Researcher: A tyrosine on a strand sits amid the site on our target, peptide-methionine (S)-S-oxide reductase from Alphaproteobacteria.

The target sequence is: MFLEAWDALPLGTFHGEAAGRRYVVTRSVFAGGAAQKLVAEELGGTDYISANVYRLAAGARLKPCEMPEEKVVRFVRDLVPD

The starting 79-residue minibinder is: SEEQREEFLRRFRELLRRAMREAPGDREARIMLEDLEELIEEADDDDFEEVLEVFKELNPKLAGMIDEALRAYREVRRQ

Modelled complex:
Amino acid sequence: MFLEAWDALPLGTFHGEAAGRRYVVTRSVFAGGAAQKLVAEELGGTDYISANVYRLAAGARLKPCEMPEEKVVRFVRDLVPD
Amino acid sequence: SEEQREEFLRRFRELLRRAMREAPGDREARIMLEDLEELIEEADDDDFEEVLEVFKELNPKLAGMIDEALRAYREVRRQ
């Protein structure tokens, strides 16, 4: 499930691989964990992933940053941290 | 109520327009305001205060605008 994969990622800055491409990734938490952000930049390329996750009492909400939700979901599912 | 929610969204949209005029070219602030609007539209009456409090912590510059919106909403609910 998306949130399980998201929560399994390291906090802070790390490197990883998705779909044969390498990325530097940063996952940050704010507001006591109620807001989280992930930004990934392809090493040696131009791919870019950015999204916010809000964890509210009623449930979690994924909000991609100017990109399709499918792109973010696929990236997080495929991402293997080093 | 639906009437109270619609009045809140109307006032909130006006505050968003004002905030965008005061922070030109700030892409991150624009994205945050868009996320806030979407979350408020999705929230029940019980949840919207939680959403607003999260965003006040995320961007303290928005705290005044958010507090103004909360006061306007509470005034509408009293009627």
């Amino acid at each position: 499930m998306f949130l399980e994969a998201w929560d399994a990622l390291p906090l802070g800055t790390f490197h990883g691989e998705a779909a044969g491409r390498r990325y530097v990734v940063t996952r940050s938490v704010f507001a006591g964990g109620a807001a989280q952000k992930l930004v990934a930049e392809e090493l040696g390329g131009t791919d870019y992933i950015s999204a916010n996750v809000y964890r509210l009492a009623a449930g979690a909400r994924l909000k991609p940053c100017e990109m399709p939700e499918e792109k973010v979901v696929r990236f997080v599912r495929d991402l293997v941290p080093d | 109520s639906e009437e109270q929610r619609e009045e809140f969204l109307r006032r909130f949209r006006e505050l968003l327009r004002r905030a965008m005029r005061e922070a030109p070219g700030d892409r991150e602030a624009r994205i945050m305001l868009e996320d806030l609007e979407e979350l408020i539209e999705e929230a029940d009456d019980d949840d919207f205060e939680e959403v607003l409090e999260v965003f006040k912590e995320l961007n303290p510059k928005l705290a005044g605008m958010i507090d103004e919106a909360l006061r306007a909403y509470r005034e509408v609910r009293r009627q």

How do they meet?

Modeller: The binder's helices 2 and 3 both reach that tyrosine, Tyr54. Helix 2 also forms salt bridges, while helix 3 covers mostly nonpolar side chains. Every structure and outcome here is computed, with nothing measured in a lab. Each mutant is compared with the parent, the best design so far.

Researcher: Is Val51→Ile, in helix 3, harmful or helpful to the complex?

Modeller: Very helpful, by prediction, so this mutant becomes the parent. Both side chains rest against the target's Leu56, and isoleucine's extra carbon probably fills that nonpolar junction better.

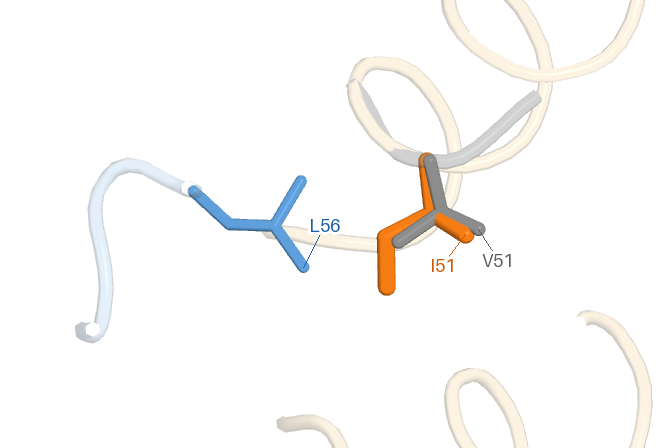
Val51→Ile beside target Leu56, with the old side chain gray, the new one orange and the target blue. Only one of the repeated predictions is pictured each time, with dashes for its possible hydrogen bonds; the description keeps to bonds found in a majority of the models.

Researcher: Does combining Glu50→Val, Ile51→Phe and Phe55→Trp in helix 3 make a better binder?

Modeller: No, a far poorer one is predicted. The pose shifts, Val50 loses the hydrogen bond to the target's Ala57 backbone, and Trp55 leaves target Tyr54, although Phe51 still meets target Leu56. No single mutation can be blamed.

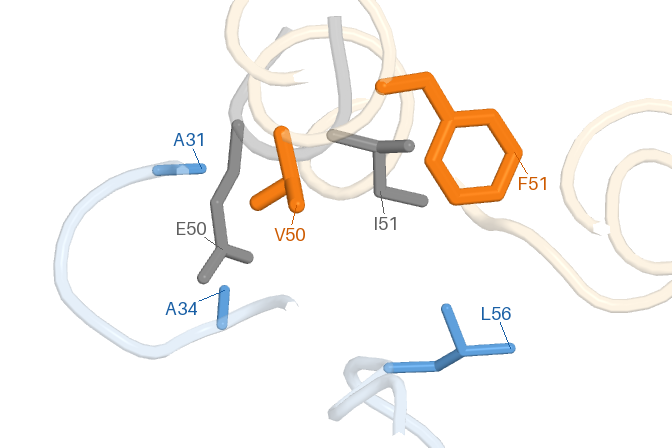
Glu50→Val and Ile51→Phe near target Ala31, Ala34 and Leu56, with the old binder laid onto the new pose.

Researcher: Is Phe55→Tyr alone likely to harm binding?

Modeller: Yes, the predicted harm is large. Phe55 lies against the target's Tyr54, whereas the mutant has no reliable placement. The added hydroxyl may lack room or a polar partner.

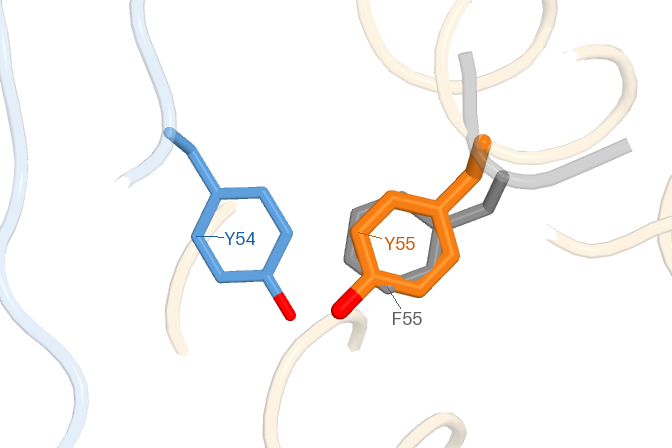
Phe55→Tyr beside target Tyr54, laid onto the parent's pose.

Researcher: Is binding lower or higher after Glu28→Ile, in helix 2?

Modeller: Much lower, as modelled. Isoleucine cannot keep the salt bridge to the target's Lys37 and finds no lasting contact, which may explain the drop. Target Arg61 also switches its salt bridge from binder Glu42 to Asp47.

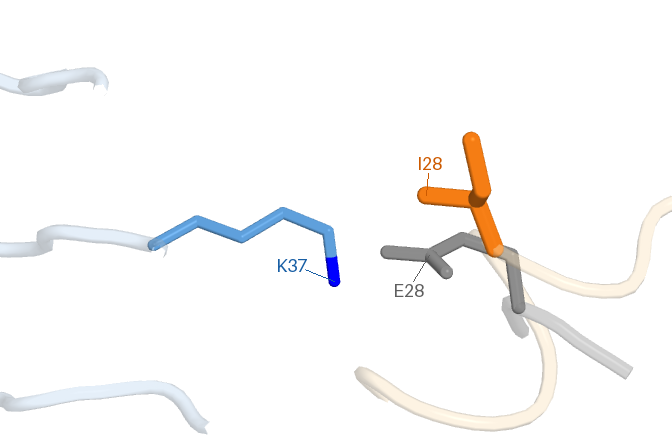
Glu28→Ile near target Lys37.

Researcher: Would Leu58→Glu, in helix 3, bind better or worse than the parent?

Modeller: Worse, by prediction. Leucine covers the target's Phe30, Ala31 and Ala35. Glutamate keeps Phe30 and Ala35 and hydrogen-bonds to target Tyr54, but binder Asp35 loses its bonds to target Asn52 and Tyr54. That loss, plus a charge on a nonpolar patch, probably outweighs the new bond.

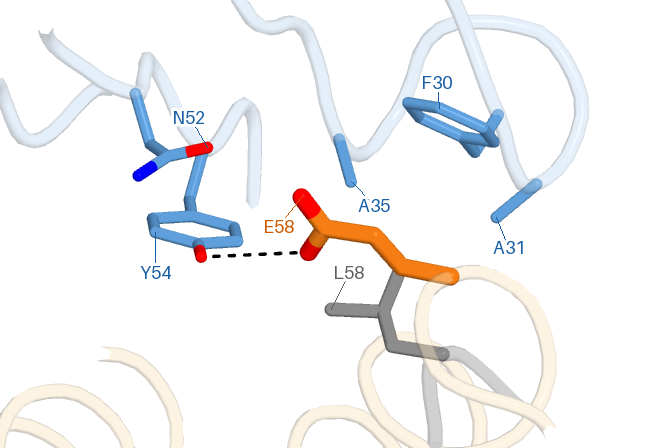
Leu58→Glu among target Phe30, Ala31, Ala35, Asn52 and Tyr54.

Researcher: Does Asp35→Tyr, in helix 2, help or harm the complex?

Modeller: It is predicted to harm it greatly. Aspartate hydrogen-bonds to the target's Asn52 and Tyr54 and touches its Lys63. With tyrosine no dependable pose emerges, perhaps because it is too bulky here.

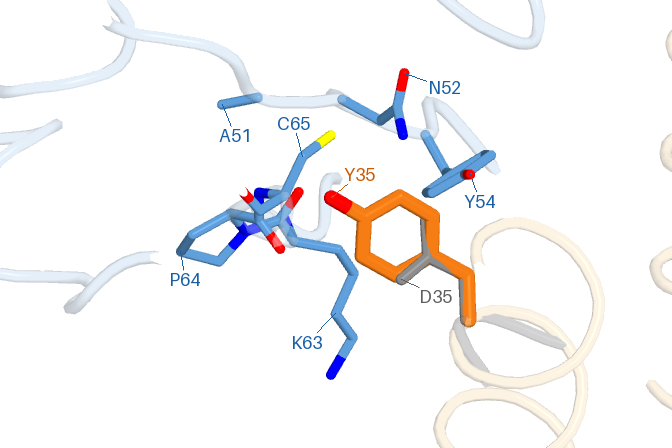
Asp35→Tyr laid onto the parent's pose, near target Asn52, Tyr54, Lys63 and Pro64.

Researcher: Is the Asp35→His version a better binder than the parent?

Modeller: Yes, it is predicted to be better, and His35 joins Ile51 in the parent. Histidine keeps the hydrogen bond to the target's Tyr54, packs against its Asn52 instead of bonding to it, and adds a bond to its Pro64 backbone. The compact polar ring seems to supply both packing and hydrogen bonding.

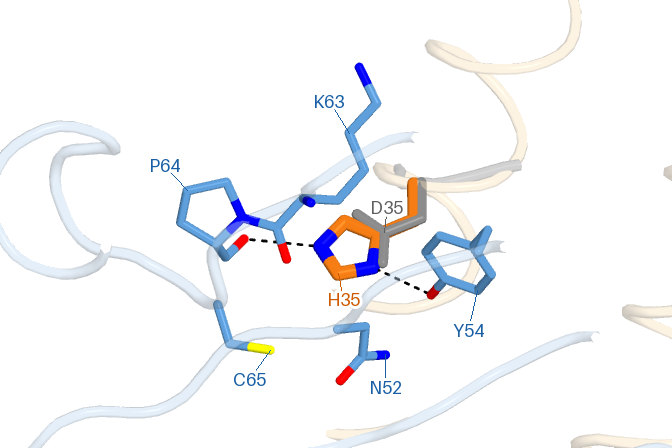
Asp35→His among target Asn52, Tyr54, Lys63 and Pro64.

Researcher: Are Glu42→Leu in helix 2, with Glu50→Arg and Leu58→Ile in helix 3, likely to be harmful?

Modeller: Yes, weaker binding is expected. Leu42 forfeits the salt bridges to the target's Arg61 and Lys63. Arg50 only grazes target Ala57, without the backbone bond, and Ile58 keeps target Phe30 and Ala35 but loses Tyr54. Any of these could contribute.

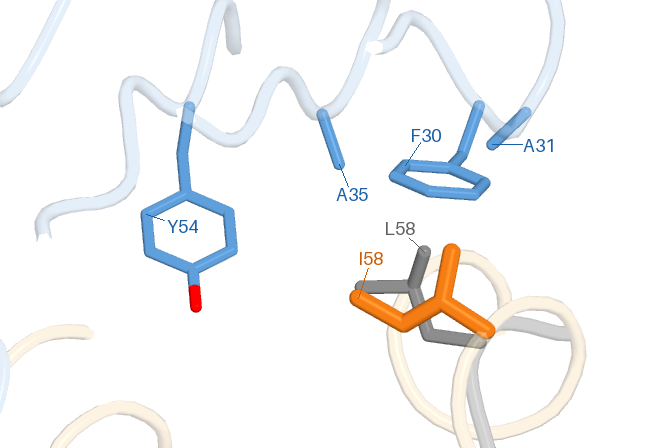
Leu58→Ile near target Phe30, Ala31, Ala35 and Tyr54.

Researcher: Is binding lower or higher with Arg30→Tyr and Glu42→Lys in helix 2, plus Glu50→Gln?

Modeller: Far lower, by prediction. Binder position 30 has no stable contact before or after, and Gln50 still bonds to the target's backbone, at Arg55 as well as Ala57. Lys42 loses both salt bridges and brings positive charge near target Arg61 and Lys63, a plausible cause that this mutant does not isolate.

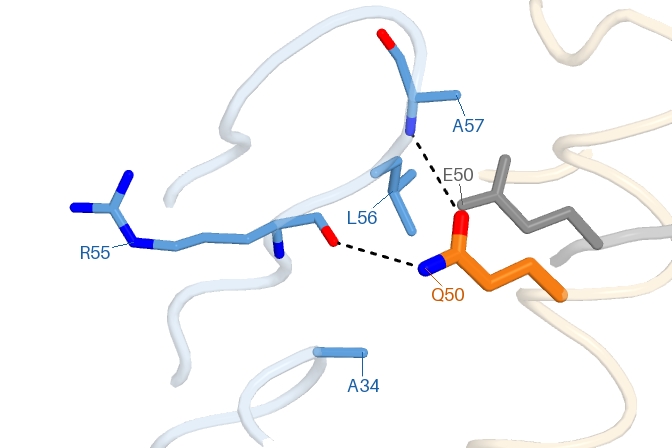
Glu50→Gln near target Ala34, Arg55, Leu56 and Ala57.

Researcher: Would Ile31→Val, in helix 2, bind better or worse?

Modeller: About the same, as computed, so the parent keeps Ile31. Both side chains lie against the target's Cys65 and Glu66, suggesting that the extra carbon matters little on this loop.

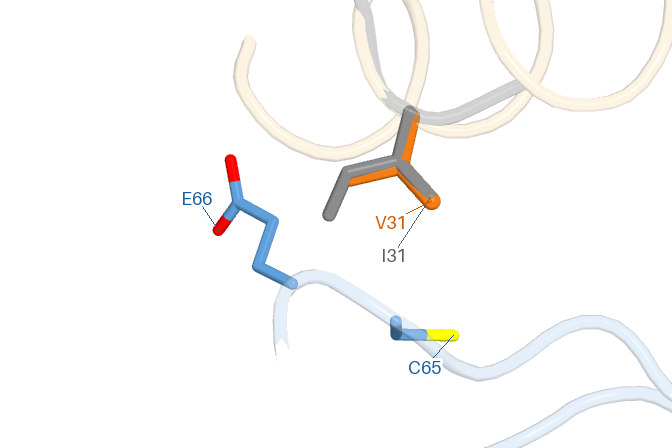
Ile31→Val beside target Cys65 and Glu66.

Researcher: Is Phe55→Ile harmful or helpful?

Modeller: Very harmful, in the prediction. Isoleucine still touches the target's Tyr54, though binder Glu38 and Glu50 lose packing against target Lys63 and Ala57, respectively. The contacts hardly explain so large a drop; perhaps a branched chain cannot replace the flat ring.

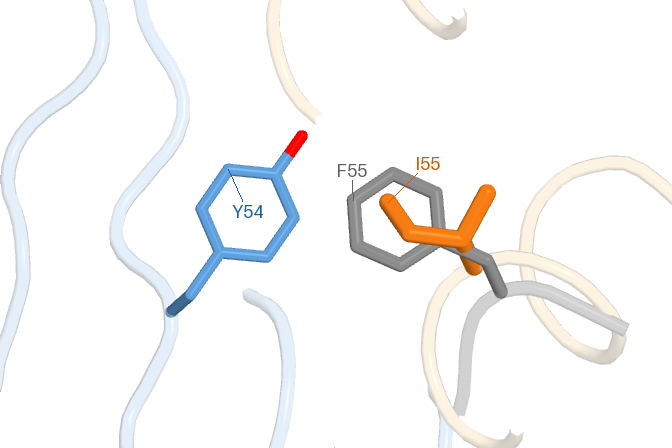
Phe55→Ile beside target Tyr54.

Researcher: Do Ile31→Asn and His35→Gln, with Glu57→Asp in helix 3, give a better binder?

Modeller: No, a poorer one is predicted. Asn31 keeps the target's Glu66 but loses its Cys65. Gln35 hydrogen-bonds to target Asn52, Tyr54 and nearby backbone, yet lacks histidine's packing against those two residues. Asp57 still meets target Ala31. Lost packing may be the cost, but the mutations' shares are unknown.

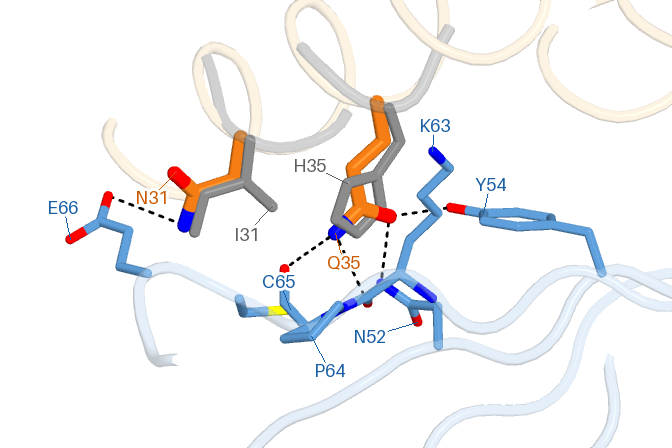
His35→Gln and Ile31→Asn near target Asn52, Tyr54, Cys65 and Glu66.

Researcher: Is Leu39→Lys in helix 2, together with Glu50→Leu and Ile51→Met, likely to harm binding?

Modeller: Yes, severe harm is predicted, with no trustworthy pose. In the parent, Leu39 sits against the target's Tyr54, Arg61 and Lys63, while Glu50 and Ile51 meet its Leu56. Lysine might be repelled by the two positive residues, but the other mutations could matter too.

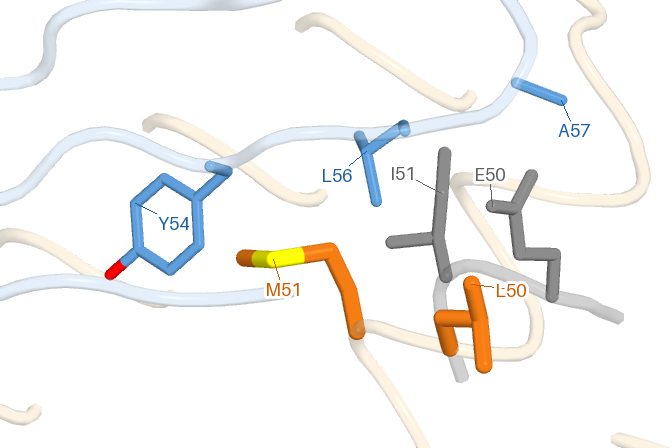
Glu50→Leu and Ile51→Met laid onto the parent's pose, near target Tyr54, Leu56 and Ala57.

Researcher: Is binding lower or higher after Pro24→Arg in a loop, Met32→Leu in helix 2 and Asp45→Leu in helix 3?

Modeller: Higher, by prediction, and all three pass into the parent. None of the old residues holds a steady contact, and of the new ones only Leu32 brushes the target, at Asn52 and Tyr54. Binder Glu42 gains packing against target Arg61. These small changes do not clearly explain the gain or single out one mutation.

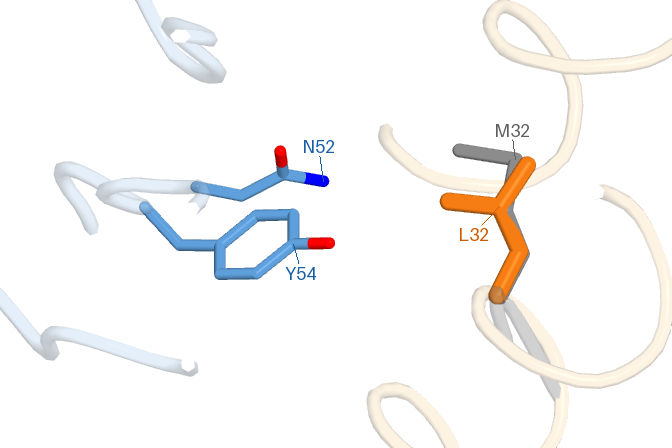
Met32→Leu near target Asn52 and Tyr54.

Researcher: Would Leu39→Ala bind better or worse than this parent?

Modeller: Far worse, as modelled, and it cannot be placed with confidence. Alanine is probably too short to fill leucine's space against the target's Tyr54, Arg61 and Lys63.

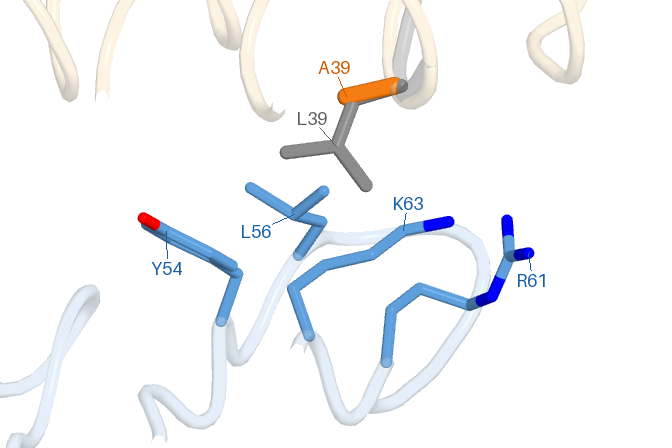
Leu39→Ala laid onto the parent's pose, near target Tyr54, Leu56, Arg61 and Lys63.

Researcher: Is Leu39→Phe harmful or helpful?

Modeller: Harmful, by prediction. The ring keeps leucine's partners and adds the target's Leu56. However, binder His35 loses a hydrogen bond to the backbone of target Lys63, and binder Glu42 loses its salt bridge to that lysine and its packing against target Arg61. The extra bulk seems to displace its neighbours.

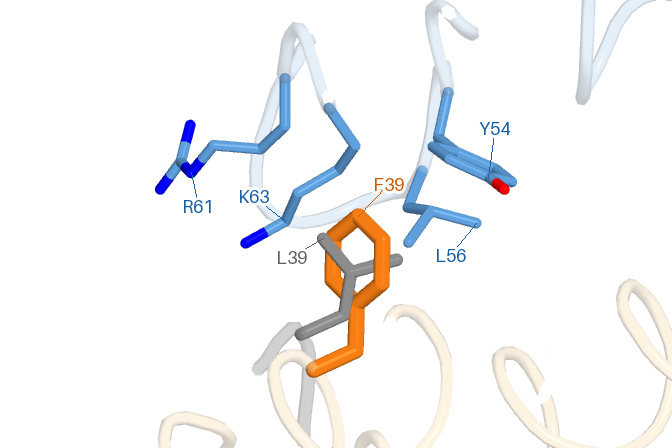
Leu39→Phe among target Tyr54, Leu56, Arg61 and Lys63.

Researcher: Which design is best overall?

Modeller: The one carrying Pro24→Arg, Met32→Leu, Asp35→His, Asp45→Leu and Val51→Ile. It is predicted to bind far better than the start, with a confidently modelled interface.

Its sequence is: SEEQREEFLRRFRELLRRAMREARGDREARILLEHLEELIEEADLDDFEEILEVFKELNPKLAGMIDEALRAYREVRRQ

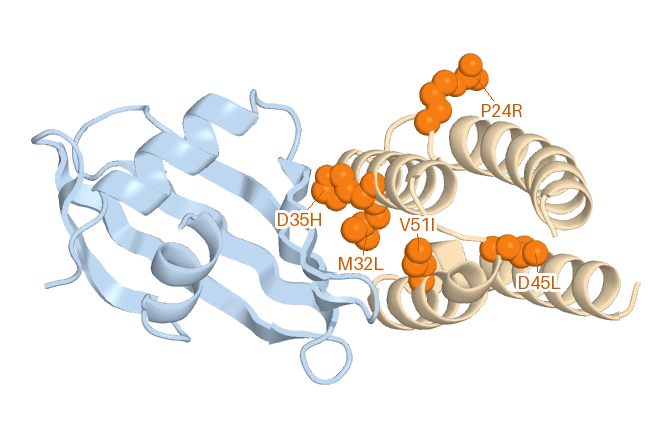
The whole final complex, with the target pale blue, the binder pale orange and side chains that differ from the start as orange spheres.

Researcher: What does this target want from a binder?

Modeller: The predictions favor closely fitted side chains around the target's Tyr54: histidine at binder position 35, leucine at 39 and phenylalanine at 55. Beside these, they favor Ile51 against target Leu56 and Leu58 against target Phe30 and Ala35, while binder position 31 accepts isoleucine or valine.

They also favor keeping the binder's glutamates at 28, at 42 facing target Arg61 and Lys63, and at 50 by the target's Ala57 backbone, although the evidence for the last two comes only from combined mutations. The binder choices to avoid are tyrosine at 35, alanine or phenylalanine at 39, tyrosine or isoleucine at 55, isoleucine at 28 and glutamate at 58.